# Nanobody design against ribosomal protein bS20

The target is the bacterial small ribosomal subunit protein bS20.

Target sequence: MANHKSALKRAKQNTIKQMRNRSYKTRLRNMVKKVNQAVEAQSVDEAKTILVETQSIIDKCASKGVIHKNTASRKISRLAKKVEALAG

Starting nanobody, numbered sequentially along the chain: QVQLVETGGGLVQPGGSLRLSCTASGFTISKYLMTWYRQAPGKQRELVAVITKNGGITNYTDSVRGRFTISRDNTKNMVYLQMNSLKPEDTAVYYCNVVPFGSWGQGTQVTVSS

Computed backbone of the complex, before any changes:
């Protein structure tokens, strides 16, 4: 009896987790795209502002297991280099 | 208004260690990606290490990986670079930076020679 209710609770929690992870991945992809767009447009102030939020999302994605820490490390380094190169 | 002041450089023998400190003023670092760069004589400034706002993600250029550790103390508004197993190739002026500020401070000189 308790195992049946626990299994239903676990299945509902797994579905909620999958939806949350997809939402984080979409937000991350969109924010990385916005940083790259600001860099291509040579908009230093915009790239700076977007990078502040983007690095928070990368941190959260890594901490929640949405992306691997090694992937997060590569993303943060590449974005930092791109934005610094734009600023000179 | 925004200032980053690097300290802790010096002359050290190969294999030695130094700990660099970066003190920030005019803003709080707690929301920002922080970096260390270095510039050797006659070379372009290069990224050495990066750390996210909560310290959860770090990365390093390949030549220092395993030898250098970036850290931060948001309550003290400070960033650090622990440098172990120093090599002559690490000789440079080291700068901390908040990305993407356009201005660089004076930096701190690290010289590794016998």
């Amino acid at each position: 009896m308790a195992n049946h209710k626990s299994a239903l609770k676990r299945a509902k929690q797994n579905t909620i987790k999958q939806m949350r992870n997809r939402s984080y991945k979409t937000r991350l992809r969109n924010m990385v795209k916005k940083v790259n767009q600001a860099v291509e447009a040579q908009s230093v102030d915009e790239a700076k502002t977007i990078l502040v939020e983007t690095q928070s999302i990368i941190d959260k994605c890594a901490s929640k297991g949405v992306i691997h820490k090694n992937t997060a490390s590569r993303k943060i380094s590449r974005l930092a280099k791109k934005v610094e190169a734009l600023a000179g | 208004q925004v200032q980053l002041v690097e300290t802790g450089g010096g002359l050290v023998q190969p294999g030695g260690s130094l700990r660099l400190s970066c003190t920030a003023s005019g803003f709080t670092i707690s929301k920002y990606l922080m970096t260390w760069y270095r510039q050797a004589p006659g070379k372009q400034r290069e990224l050495v290490a990066v750390i996210t706002k909560n310290g959860g993600i770090t990365n390093y250029t390949d030549s220092v990986r395993g030898r250098f550790t970036i850290s931060r103390d948001n309550t003290k508004n400070m960033v650090y670079l622990q440098m172990n197993s120093l090599k002559p190739e690490d000789t440079a002026v080291y700068y901390c930076n908040v990305v993407p500020f356009g201005s660089w401070g004076q930096g701190t000189q690290v010289t590794v020679s016998s």

All structures and binding effects here are computed predictions, and none has been measured.

## N54S

The N54S candidate is built from the starting design and is predicted to be the stronger binder. In CDR2, N54 only grazes the target's D59, whereas serine hydrogen-bonds to it through both backbone and side chain. The short hydroxyl side chain probably lets the loop settle against the carboxylate. This candidate becomes the incumbent.

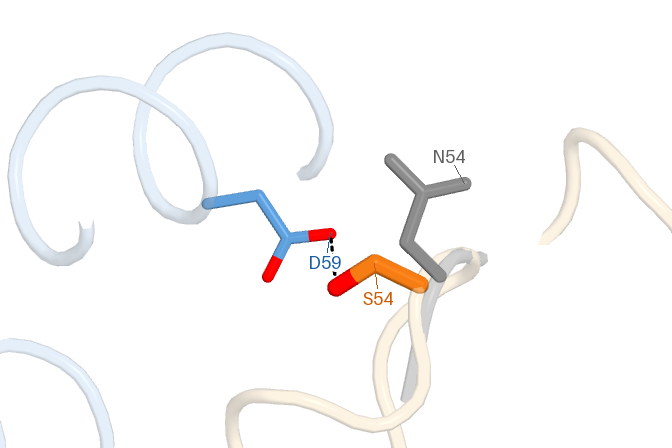
N54S beside the target's D59, with the old side chain in gray, the new one in orange and target residues in blue. Dashes in these pictures mark polar contacts in a single prediction; the text follows the consensus of the predictions, so the two can differ.

## G102S

With G102S, predicted binding holds steady. G102 in CDR3 has no lasting contact, and serine adds a hydrogen bond to the target's K48. A bond to a flexible lysine may be worth little more than the bonds to water it replaces. The edit is not kept.

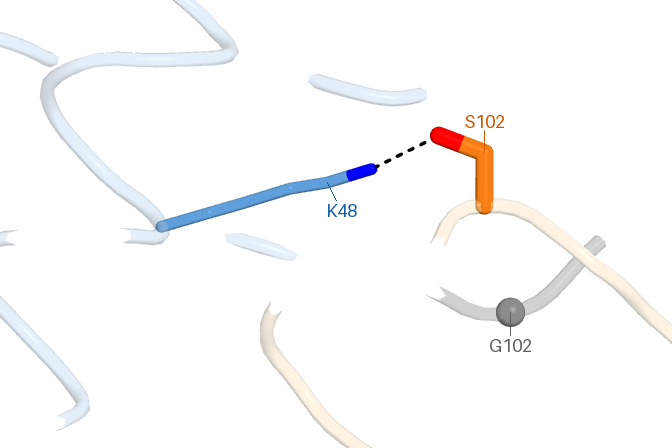
G102S with the target's K48.

## L33I

Set against the incumbent, L33I is predicted to bind far more weakly. Either side chain at this CDR1 position packs on the target's Q55 and I76, but the surroundings change. The binder's K53 and S54 lose their backbone hydrogen bonds to target Q55 and D59, and its I57 leaves target K69, although its V99 gains target A80. Branching next to the backbone may nudge CDR2 out of position. Leucine stays.

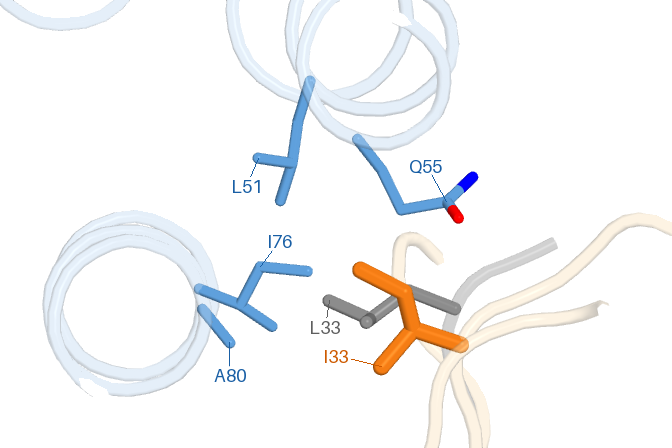
L33I among target residues L51, Q55, I76 and A80.

## S54G + G56Y + V99I + P100D

Carrying S54G + G56Y + V99I + P100D, the binder is impaired in predicted binding. Glycine gives up the hydrogen bonds from S54 to the target's D59, while Y56 makes a backbone bond to that aspartate and rests on target A62 and S63. In CDR3, I99 keeps target L51 and V83, and D100 keeps target V52. Losing the serine is a plausible cause, but no edit is isolated, and none is kept.

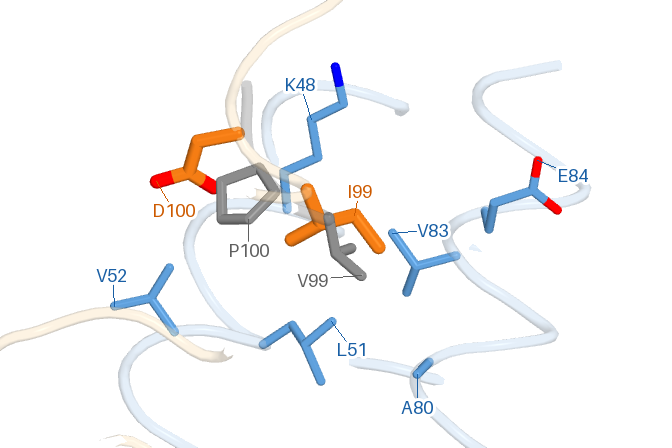
The V99I and P100D edits with target residues K48, L51, V52, A80, V83 and E84.

## K31G + L33I + T52S + S54T

The modelled interaction of K31G + L33I + T52S + S54T loses a great deal of strength against the incumbent. G31 drops the backbone hydrogen bond to the target's Q55, though I33 makes one. In CDR2, T52 hydrogen-bonds to target D59 and packs on D59 and I76, while S52 merely brushes them. T54 has no stable contact, and the binder's K53 loses its bonds to target Q55 and S56.

New contacts from CDR3 to target A80 and K48 do not compensate. L33I is already costly alone, so the share of the other edits is unclear. The incumbent stands.

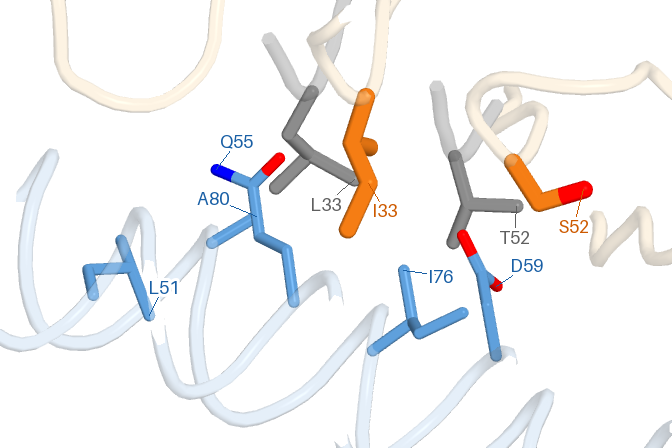
The L33I and T52S edits near target residues L51, Q55, D59, I76 and A80.

## T52H

In the T52H candidate, the predicted hold on the target is far weaker. The model cannot place the binder reliably, so there are no new contacts to read. Threonine sits against the target's D59 and I76, where an imidazole ring may simply not fit. The edit is rejected.

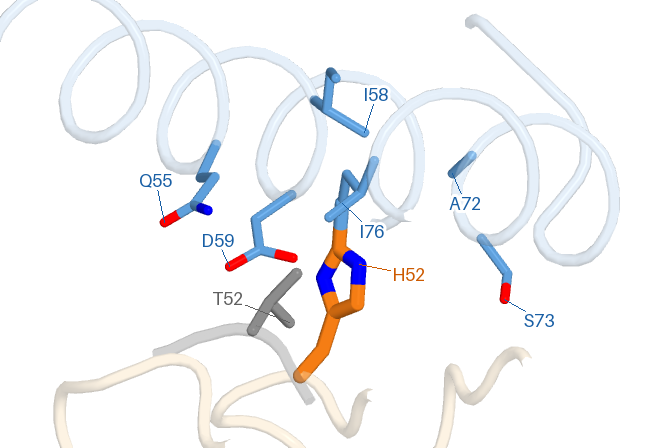
T52H with target residues Q55, I58, D59, A72, S73 and I76.

## P100Q

Built on the N54S incumbent, P100Q is predicted to be the stronger binder. Proline in CDR3 packs on the target's V52, and glutamine keeps that contact while also reaching K48. The binder's N97 gains a hydrogen bond to target E84 as well. The longer side chain and freer backbone may help the loop lie along the target helix. The incumbent now carries N54S + P100Q.

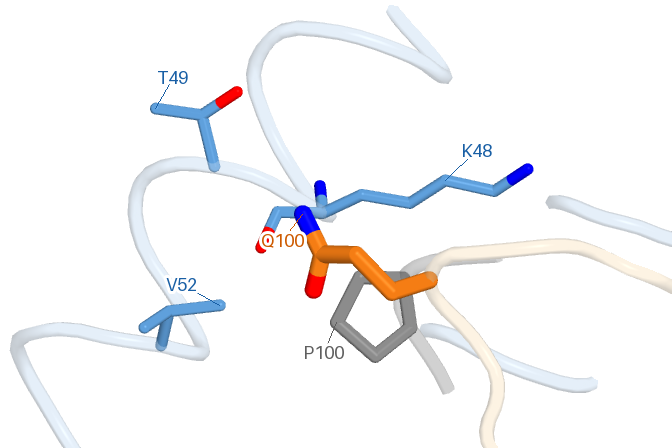
P100Q beside target residues K48, T49 and V52.

## T52S + K53I + I57L + Q100L

For T52S + K53I + I57L + Q100L, predicted binding deteriorates sharply. S52 still hydrogen-bonds to the target's D59 but no longer packs on D59 or I76. I53 trades the lysine's bonds to target Q55 and S56 for a backbone bond to D59. L57 gains target D59 and I76 while leaving S73, and L100 keeps the glutamine's partners.

The binder's L33 also loses target I76, and its N59 loses a bond to the backbone of target S73. Poorer packing around I76 could explain the drop, though no single edit can be blamed. All are discarded.

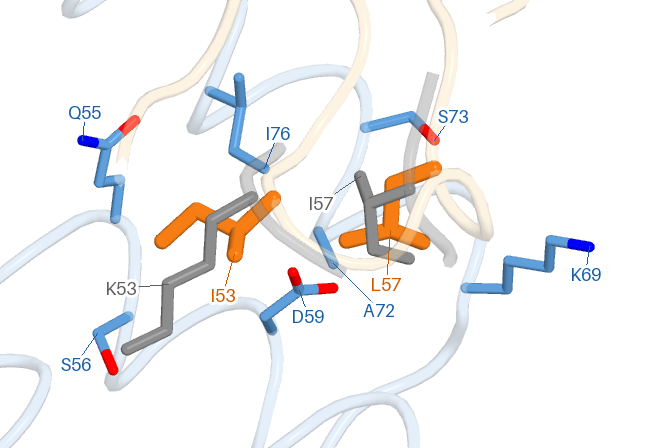
The I57L and K53I edits with target residues Q55, S56, D59, K69, A72, S73 and I76.

## T52P

Compared with the incumbent, T52P is expected to bind much more weakly. No trustworthy binding pose emerges. Proline is compact, but it lacks the hydroxyl that threonine offers the target's D59 and restricts the backbone, which may distort CDR2. Threonine stays.

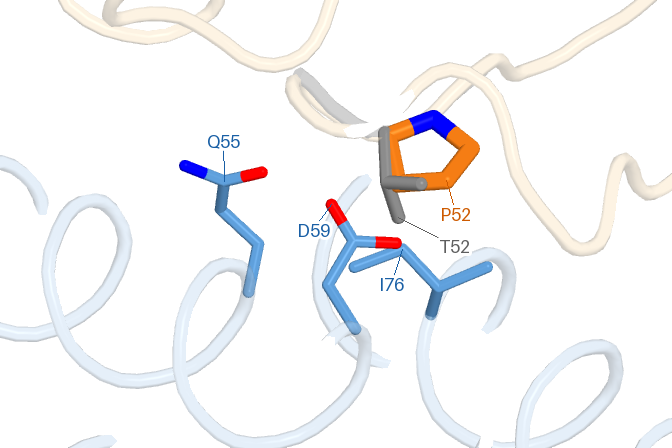
The T52P candidate laid onto the earlier design's pose, with target residues Q55, D59 and I76.

## G56R

Carrying G56R, the binder is essentially unchanged in predicted binding. Glycine in CDR2 skims the target's D59 and K69, whereas arginine forms a salt bridge with D59 and packs on target S63. The cost of ordering and desolvating a long charged side chain may cancel the gain. The edit is not adopted here.

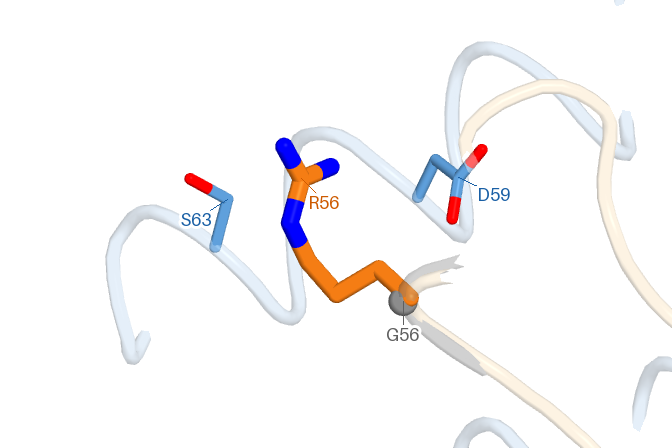
G56R with the target's D59 and S63.

## T52D

The computed interaction of T52D falls far short of the incumbent's. The binder's position on the target is uncertain. Aspartate is close to threonine in size, but it would put a negative charge beside the target's acidic D59 and nonpolar I76, probably a poor match for both. The edit is dropped.

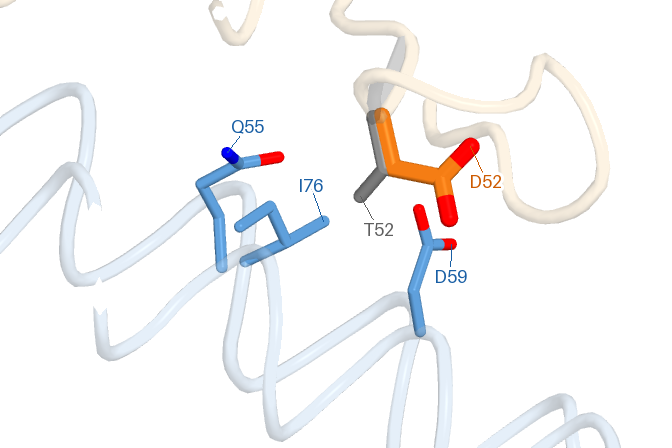
The T52D candidate superimposed on the earlier design's pose, with target residues Q55, D59 and I76.

## K53A

With K53A, the predicted hold on the target is about the same. Alanine keeps the backbone hydrogen bond to the target's Q55 but gives up the lysine's packing on Q55 and S56 and its bond to S56. Elsewhere, the binder's L47 gains target S77, and its N97 loses the bond to target E84. Both the lysine side chain and that N97 bond therefore appear dispensable. The incumbent stays.

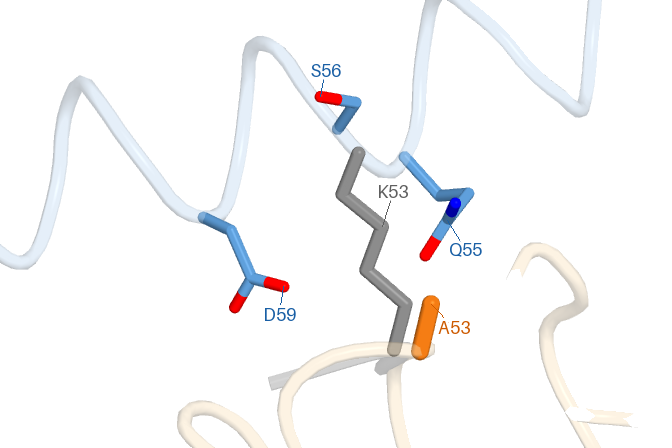
K53A beside target residues Q55, S56 and D59.

## S54D + T58A + N59R + Q100H

Made from the incumbent, S54D + T58A + N59R + Q100H is by far the weaker binder in the prediction. It yields no dependable pose. The edits replace residues that hydrogen-bond to the target's D59, S73 and S77 or pack on its K48 and V52. D54 may repel target D59, and arginine may be too long for the site of the binder's N59, but the effects cannot be separated. None is carried forward.

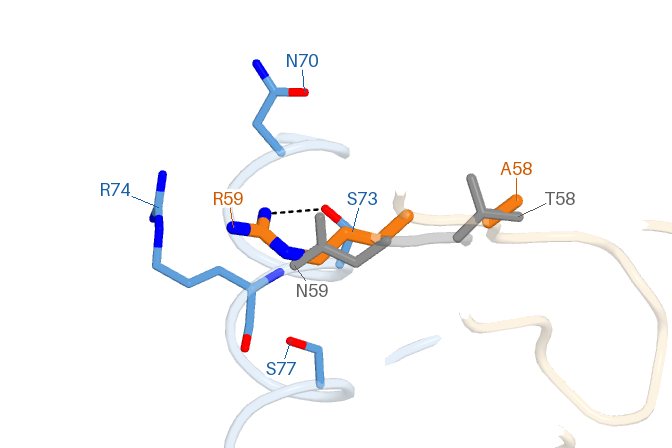
The N59R and T58A edits with target residues N70, S73, R74 and S77.

## G56S

For G56S, computed binding stays level. Serine turns the glycine's glancing contact with the target's D59 into a hydrogen bond. The binder's Q100 gains a backbone bond to target K48, while its I57 slips off target S73. As with arginine, giving D59 another partner from this position seems to add little by itself. The edit is set aside.

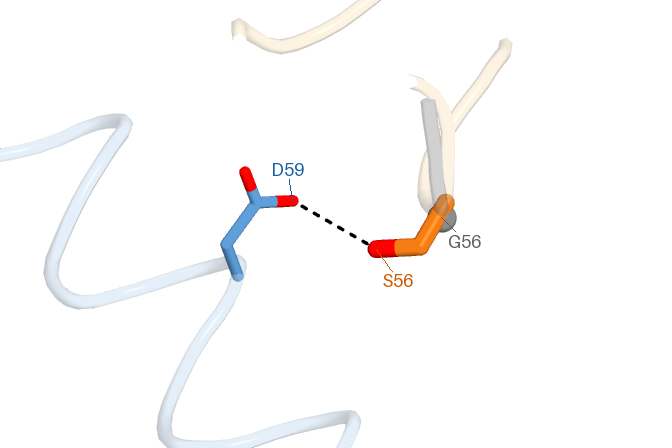
G56S with the target's D59.

## K31W

K31W and the incumbent are predicted to bind about equally. Lysine and tryptophan both hydrogen-bond to the target's Q55 through the backbone, and the indole finds no partner. This CDR1 side chain probably points away from the interface. Lysine is retained.

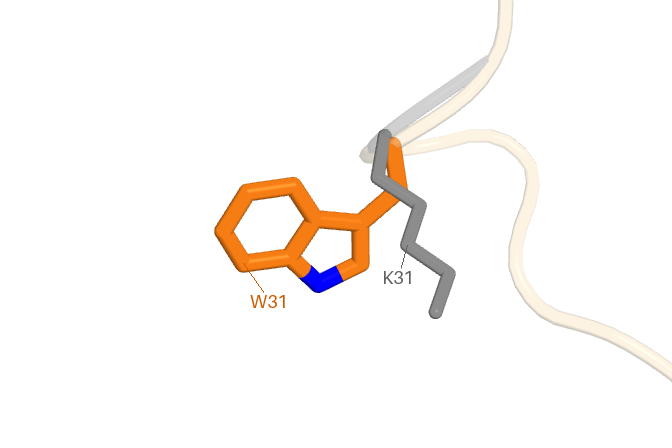
K31W, with no target residue close enough to be drawn.

## K53A + G56R + I57L + F101L

Carrying K53A + G56R + I57L + F101L, the binder improves on the incumbent in predicted binding. A53 keeps the backbone bond to the target's Q55, and R56 forms a salt bridge with target D59 and packs on S63. L57 leaves target A62 but adds D59 and I76 to its contacts with K69, A72 and S73. L101 lightly touches target K48, where phenylalanine had no stable partner.

The binder's L47 and Q100 gain target S77 and L51, respectively. Its S54 loses the backbone bond to target D59, and its N97 the bond to target E84.

K53A and G56R are each neutral alone, which points to the leucines or to a joint effect. Better packing by L57 is plausible but unproven: I57L is never tested alone and also appears in a much weaker candidate alongside T52S. The whole set enters the incumbent.

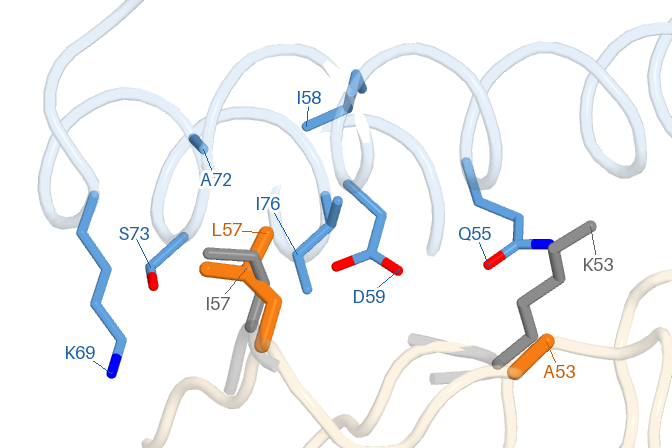
The I57L and K53A edits among target residues Q55, I58, D59, K69, A72, S73 and I76.

## L33S + T52L + A53V + V99I

The modelled interaction of L33S + T52L + A53V + V99I is far weaker than the new incumbent's. No pose is reliable enough to interpret. Serine removes the leucine that packs on the target's Q55 and A80, and L52 adds bulk where threonine meets target D59 and I76. Either could be responsible, as could the edits beside target Q55 at position 53 and target V83 and E84 at position 99. The set is rejected.

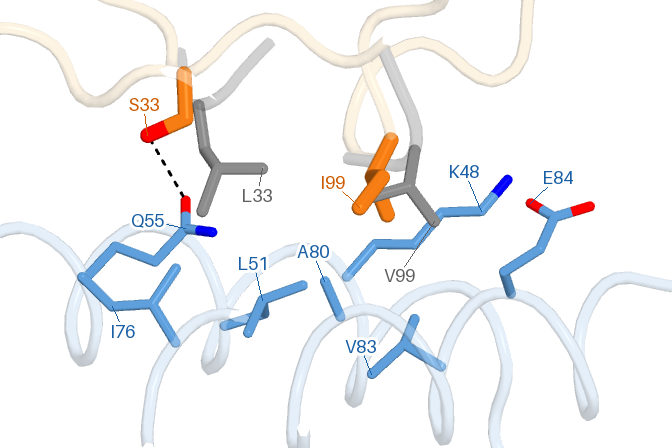
The V99I and L33S edits with target residues K48, L51, Q55, I76, A80, V83 and E84.

## T52K

In the T52K candidate, the predicted hold on the target is much weaker. Lysine could in principle pair with the target's D59, yet the model finds no convincing pose. In this incumbent, T52 packs on target D59 and I76 without its earlier hydrogen bond, suggesting that close fit matters more here than complementary charge. The incumbent is unchanged.

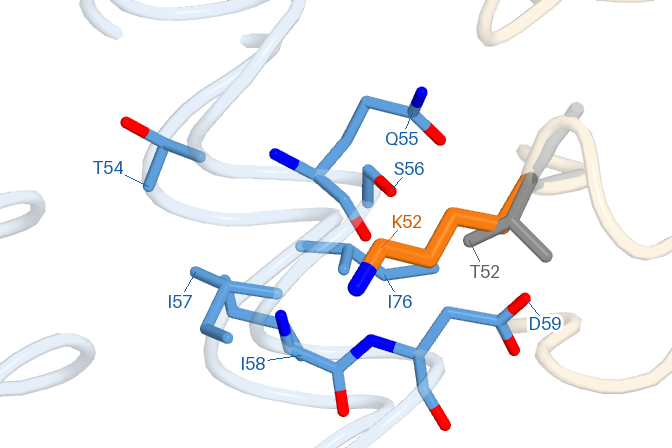
The T52K candidate laid onto the earlier design's pose, with target residues T54 through D59 and I76.

## The resulting design

The best design carries K53A + N54S + G56R + I57L + P100Q + F101L. It is predicted to bind far better than the starting nanobody, and its interface is modelled with confidence.

Final sequence: QVQLVETGGGLVQPGGSLRLSCTASGFTISKYLMTWYRQAPGKQRELVAVITASGRLTNYTDSVRGRFTISRDNTKNMVYLQMNSLKPEDTAVYYCNVVQLGSWGQGTQVTVSS

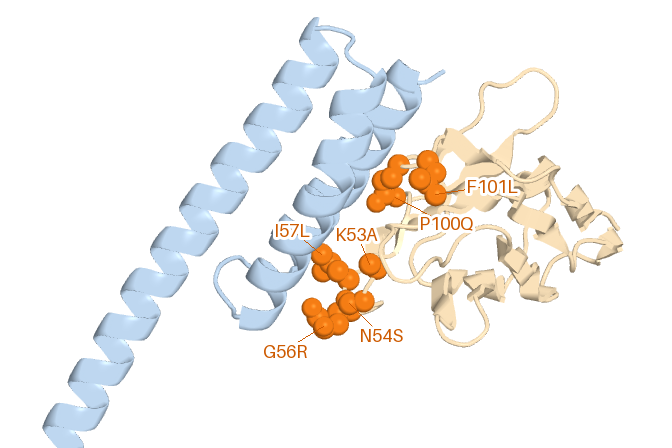
The whole final complex, with the target in pale blue, the binder in pale orange and side chains that differ from the start as orange spheres.

## What bS20 wants from a binder

The predictions favor a close fit to the helical surface around the target's Q55, D59 and I76, supplied mainly by CDR2. Binder position 52 is best left as threonine, a small, branched, uncharged residue. Histidine, proline, aspartate and lysine each cause a large predicted loss there, and serine and leucine appear only in much weaker combinations. Position 33 favors leucine, even over its isomer isoleucine.

Around that core, the models favor serine at binder position 54 to hydrogen-bond with target D59, and accommodate an aliphatic side chain at 57 against target K69, A72, S73 and I76. In CDR3, glutamine at 100 is preferred to proline near target L51 and V52. The binder's T58 and N59 hydrogen-bond to the S73 and S77 stretch of the target, while its Y37, L47, V50, V99 and W104 cover the surface from target I76 to E84. These contacts persist, though their individual value is untested.

Binder positions 31 and 53 seem to work mainly through backbone bonds to target Q55 and, like 56 and 102, allow some side-chain variety. An extra hydrogen bond or salt bridge from 56 or 102 brings no predicted gain alone. The predictions argue most strongly against bulk, charge or proline at 52, and against edits that loosen CDR2 from the target.